The starting design is a three-helix minibinder that lies against a largely helical surface of the transcriptional repressor NrdR from Leifsonia xyli subsp. xyli.

Starting design: GYLRVENRILRAVIRLMDTSDPEERRALIREIRILLRRIKEIIRRFGFPYDFGGDNPEALDEFWFQ

Target: MFCPFCRHPDSRVIDSRTSDDGLSIRRRRQCPECGRRFSTTETASLSVIKRSGVVEPFSREKIVLGVRKACQGRPVTDSDLAVLAQKVEETIRSTGASQIEANDIGLAILPELRELDEVAYLRFASVYQAFDSLEDFESAIQQLRVEHRGEPADVQV

Here is the predicted structure of the unmutated complex.
Amino acid sequence: MFCPFCRHPDSRVIDSRTSDDGLSIRRRRQCPECGRRFSTTETASLSVIKRSGVVEPFSREKIVLGVRKACQGRPVTDSDLAVLAQKVEETIRSTGASQIEANDIGLAILPELRELDEVAYLRFASVYQAFDSLEDFESAIQQLRVEHRGEPADVQV
Amino acid sequence: GYLRVENRILRAVIRLMDTSDPEERRALIREIRILLRRIKEIIRRFGFPYDFGGDNPEALDEFWFQ
Repeated sequence: MFCPFCRHPDSRVIDSRTSDDGLSIRRRRQCPECGRRFSTTETASLSVIKRSGVVEPFSREKIVLGVRKACQGRPVTDSDLAVLAQKVEETIRSTGASQIEANDIGLAILPELRELDEVAYLRFASVYQAFDSLEDFESAIQQLRVEHRGEPADVQV
Repeated sequence: GYLRVENRILRAVIRLMDTSDPEERRALIREIRILLRRIKEIIRRFGFPYDFGGDNPEALDEFWFQ
């Protein structure tokens, strides 16, 4: 790996730490040529195939940005979004794939968002699945109502 | 923008599912039909859907909020 300061082609690892979510390794490196220290983060390769056919690295931050738009005006915190994005990444990486289509990321977001905020879920689903009829909205709302009947709060008197 | 129209659709659909008044039901169906046409126009104008690798976050803001 090139030194970012002097472009020496090698460096030694002087410390390694696994991230709190277990998905990456942070390493402290030292250049043998210039002696400067720097940090790197290593993650299993995962690329996203966009609808255009363009391929880019997976980005948890893009998930947060996209979902935040659907959460406008909702009681959803940045911490909630970070947890959601982590769960989505874990689900995608559990498949063992090195490439995934952008559509499959959207499908992985929907169940996590439904548990977090049902209005934000409806907004995201209506855009992502291109709702264009009354029946589409009725079906989605009815499905949410069936799930609410199974929660303890729904049966309180 | 899309958010305001969709919020009106959601409220109207929820009310439609909860009311048995025939006059209210007819009025809600008319409103929902108008709003669905508006949503289709918004989607057609801006293209669709959100691309998590998209290069233009300003277009996404315009879609949702303009």

Every structure and outcome here is a computed prediction, with no experiment behind it.

Binder helix 1 sets L10, V13 and M17 along a mostly hydrophobic patch around target L134, F137 and I141, and helix 2 covers its edge. The following loop brings aromatic residues to target F124, V127 and Y128, while helix 3 gathers around target K69.

## Variant 1: I39K and F52W

Together, I39K and F52W are predicted to improve binding greatly, and both are carried forward. In helix 2, isoleucine only grazes target F131, whereas lysine hydrogen-bonds to the side chain and backbone of target S126. In the loop, tryptophan keeps phenylalanine's contacts with target I105, I109 and F124 and extends to K62, I63, A102 and Y128. This variant alone cannot divide the credit.

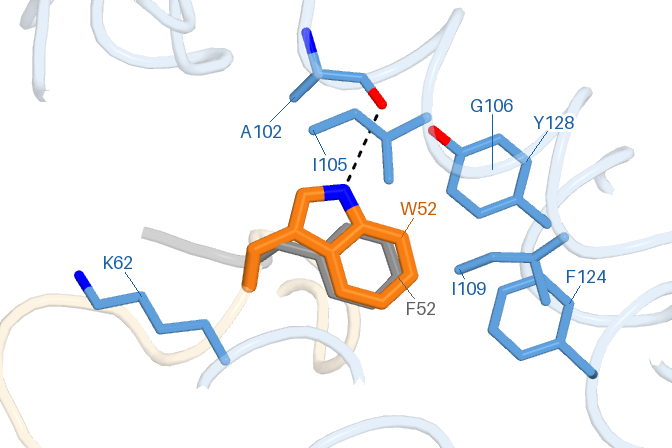
F52W, with the old side chain in gray, the new in orange, and target residues including K62, I105, F124 and Y128 in blue. Each close-up shows one of several predicted models, with close polar atoms joined by dashes; the description keeps to bonds found in a majority of the models.

## Variant 2: R11M

R11M leaves predicted affinity about the same and is not kept. In helix 1, arginine rests against target V155, while methionine just brushes V157. This contact with the target's tail seems to contribute little.

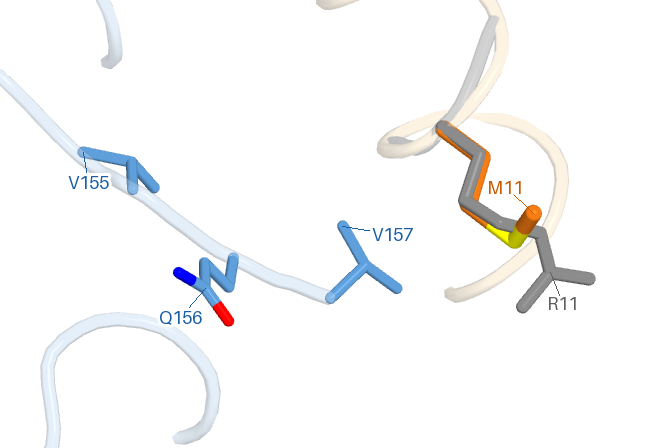
R11M beside target V155, Q156 and V157.

## Variant 3: D18W

D18W performs much like the running best in silico and is set aside. Late in helix 1, aspartate forms a salt bridge with target R145 but also sits near the like-charged E151. Tryptophan only skims target R145 and P152, so the lost attraction and relieved repulsion may offset each other.

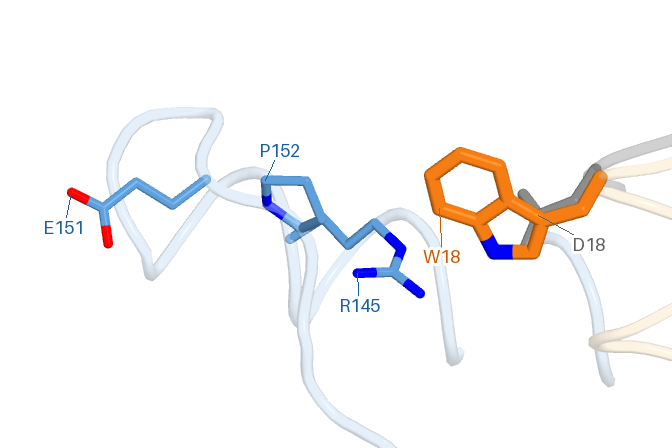
D18W near target R145, E151 and P152.

## Variant 4: W52F

The reversion W52F makes little difference to predicted binding, so W52 stays. Tryptophan's broad contacts give way to a phenylalanine with no consistent partner on the target. Since only I39K now separates this variant from the start, the lysine probably supplies most of the earlier gain.

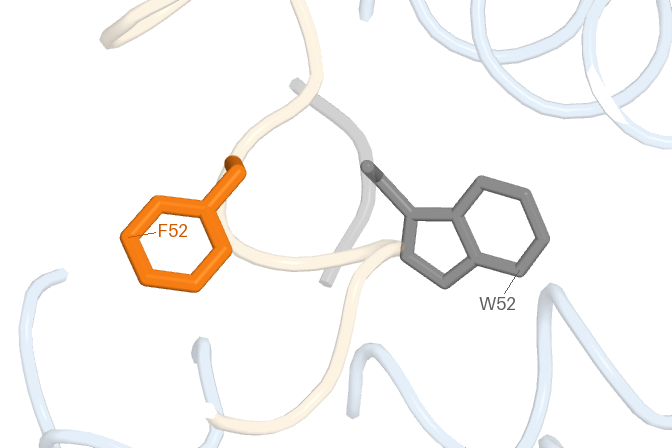
W52F, with the old binder overlaid on the new pose and no target residue near enough to draw.

## Variant 5: E6M and K40R

Predicted affinity rises with E6M and K40R, and both join the running best. In helix 1, methionine gives up glutamate's hydrogen bond to target S126 and lies against R123, S126 and F137. In helix 2, arginine turns a simple contact with target D132 into a salt bridge and a hydrogen bond to its backbone. Either the nonpolar chain beside an aromatic ring or the charge pairing could be responsible.

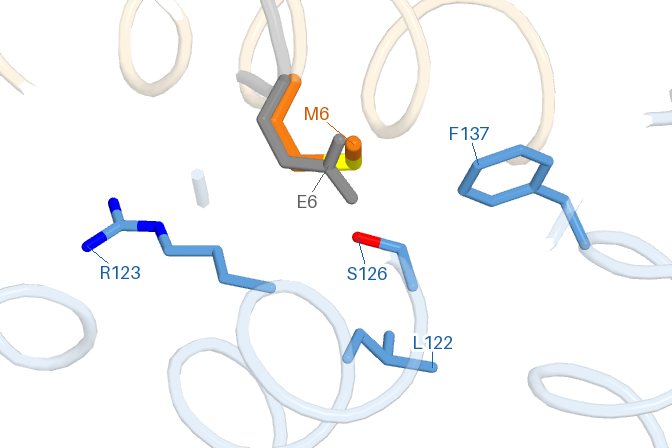
E6M among target L122, R123, S126 and F137.

## Variant 6: G54W and D61Q

With G54W and D61Q, predicted binding holds steady, and neither is kept. Loop position 54 stays peripheral, grazing target L65 instead of K62. In helix 3, glutamine replaces the salt bridge to target K69 with a hydrogen bond, which may be an adequate substitute.

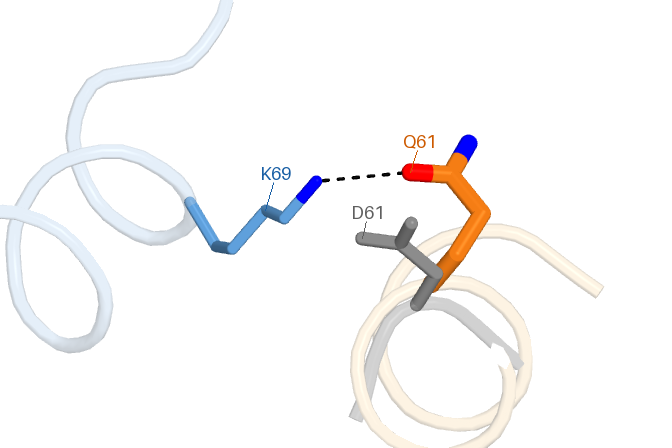
D61Q beside target K69.

## Variant 7: I29R

I29R has no clear effect on predicted affinity and is dropped. Arginine reaches from helix 2 to lie against target L134, which isoleucine hardly meets. Binder V13, L16 and I32 already cover that leucine, perhaps leaving little to gain.

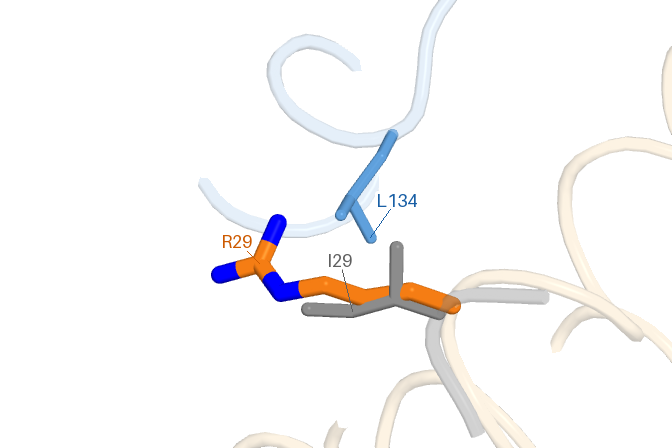
I29R beside target L134.

## Variant 8: W52Y

W52Y roughly matches the running best in silico, and tryptophan remains. Tyrosine keeps target K62, I63 and I105 but leaves F124 and Y128, hydrogen-bonding instead to target E56 and the backbone of target P57 and S59. This loop position apparently accepts different aromatic rings in different arrangements.

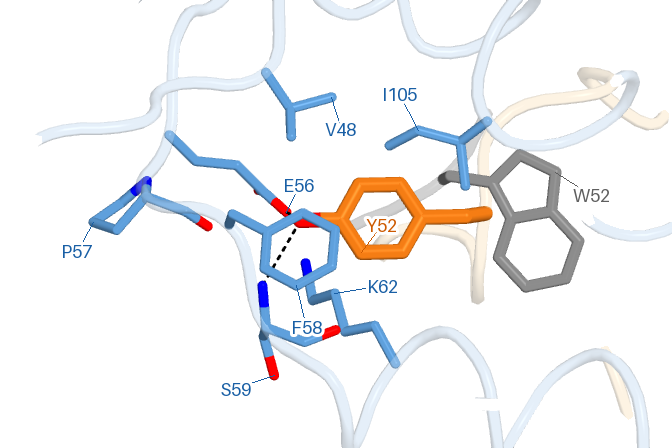
W52Y among target V48, E56, P57, S59, K62 and I105.

## Variant 9: D18E and K39W

D18E with K39W is predicted to weaken binding severely, and the pair is discarded. Glutamate loses aspartate's salt bridge to target R145. Lysine, which by now hydrogen-bonds to the backbone of target F131 and touches F137, gives way to a tryptophan that merely leans on F131. Because D18W loses the same salt bridge harmlessly, K39W is the likelier cause, though it is not isolated.

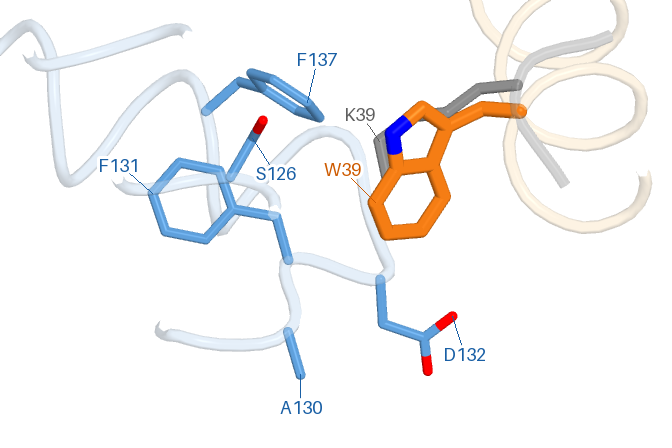
K39W near target S126, F131, D132 and F137.

## Variant 10: N7L and R11W

The pair N7L and R11W underperforms badly in silico and is not adopted. In the running best, both helix 1 residues touch target V157, and the asparagine hydrogen-bonds to target R123. The variant cannot be placed reliably on the target, so no new contacts are available to explain the loss.

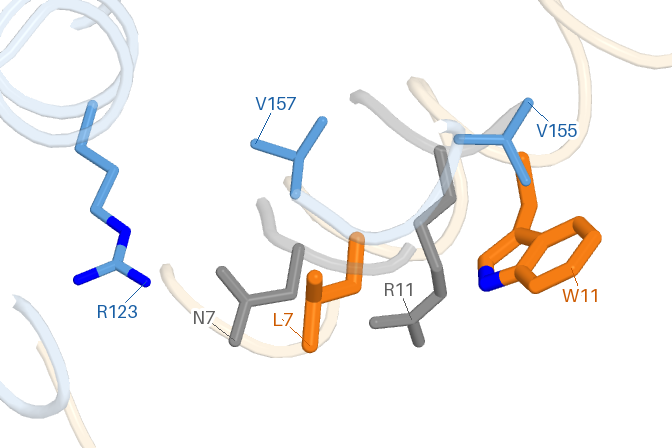
N7L and R11W with target R123, V155 and V157.

## Variant 11: P57E

P57E is predicted to strengthen binding and enters the running best. The helix 3 proline makes no lasting target contact, whereas glutamate lies along target L65 and forms a salt bridge with K69. This lone substitution probably helps by giving that lysine another acidic partner alongside binder D61. Removing proline might also suit the helix.

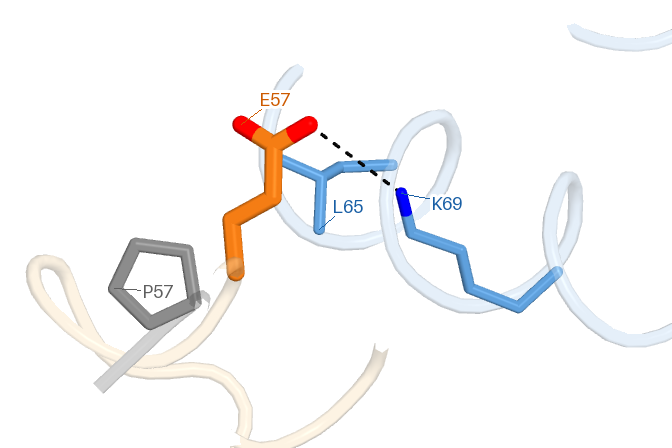
P57E beside target L65 and K69.

## Variant 12: N7Q and F48I

N7Q and F48I leave predicted binding essentially unchanged and are not retained. Glutamine still touches target V157 but lacks asparagine's hydrogen bond to R123. In the loop, phenylalanine lies against target R51, V127 and Y128, while isoleucine only brushes R51 and V127. Neither the hydrogen bond nor the ring appears essential.

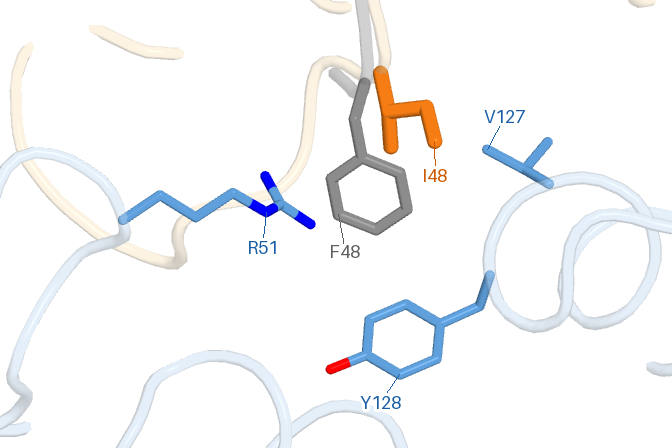
F48I near target R51, V127 and Y128.

## Variant 13: V13M

Predicted affinity hardly moves with V13M, so valine stays. From the middle of helix 1, methionine keeps target L134, F137 and E138 but loses I141. A longer hydrophobic chain seems to offer no advantage here.

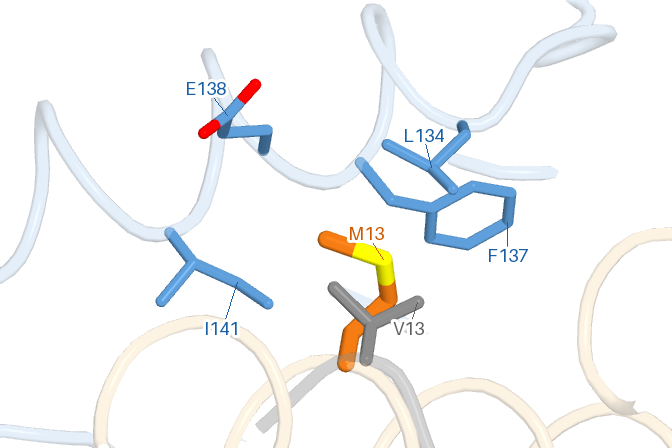
V13M among target L134, F137, E138 and I141.

## Variant 14: R11W and W52R

Predicted affinity falls steeply with R11W and W52R, and neither is kept. Tryptophan at position 11 loses arginine's hydrogen bond to the backbone of target V157. Arginine at position 52 pairs with target E56, but leaves I109, F124 and Y128 and sits near the positive K50 and K62. Binder R40 also loses its bonds to target D132. Repulsion and lost hydrophobic contact are plausible causes, but R11W features in the large loss of variant 10 too, so either substitution may be responsible.

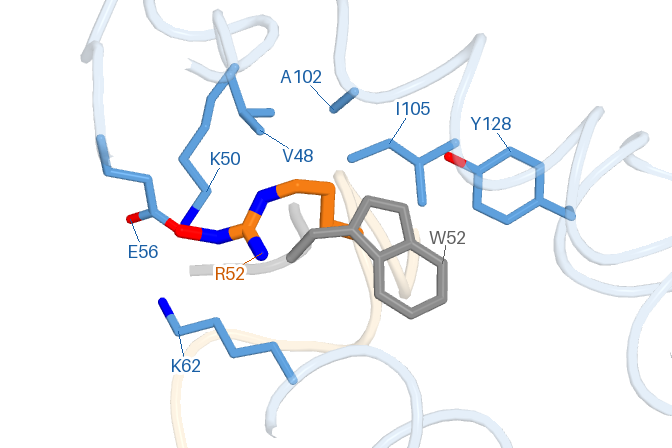
W52R among target V48, K50, E56, K62, A102 and I105.

## Variant 15: K39R and Y50G

K39R and Y50G together are predicted to impair binding, so the running best stands. Arginine preserves lysine's hydrogen bond to the backbone of target F131 and also reaches that of S126. Glycine loses tyrosine's hydrogen bond to the backbone of target G66 and its close fit against F124, V127 and Y128. The missing ring and a looser loop seem the likelier explanation, although binder R40 again releases target D132 and K39R may contribute.

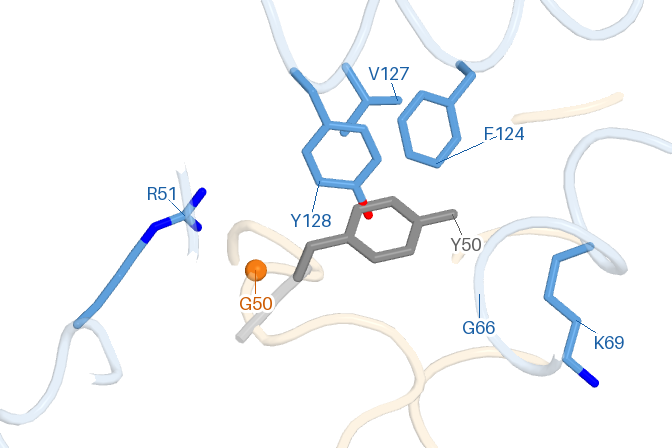
Y50G near target G66, F124, V127 and Y128.

## The resulting design

The overall best is variant 11, which carries E6M, I39K, K40R, F52W and P57E and far outperforms the start in silico, with a confidently modelled interface.

Final design: GYLRVMNRILRAVIRLMDTSDPEERRALIREIRILLRRKREIIRRFGFPYDWGGDNEEALDEFWFQ

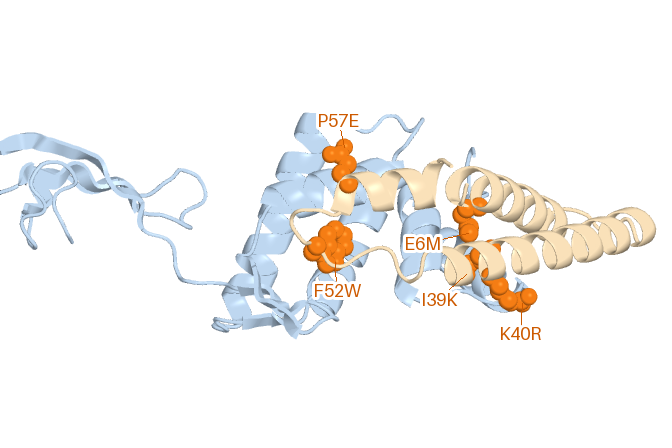
The whole final complex, with the target in pale blue, the binder in pale orange, and side chains that differ from the start as orange spheres.

## What this target wants

The predictions favor a hydrophobic face at binder positions 9, 10, 13, 14, 16, 17, 32 and 36, covering target L134, F137 and I141, although of these only position 13 is varied. Binder Y50, W52 and W64 add aromatic cover around target F124, V127 and Y128, and position 52 accepts tryptophan, phenylalanine or tyrosine.

The best-supported predicted gains are polar: lysine at binder position 39, reaching the target backbone, and glutamate at 57, facing target K69. Methionine at binder position 6 and arginine at 40 are favored as a pair. Extra bulk at binder positions 13, 18, 29 and 54 brings no evident benefit.

The predictions argue against tryptophan at binder positions 11 or 39, arginine at 52 and glycine at 50. Each appears only alongside another substitution, so these warnings remain inferences.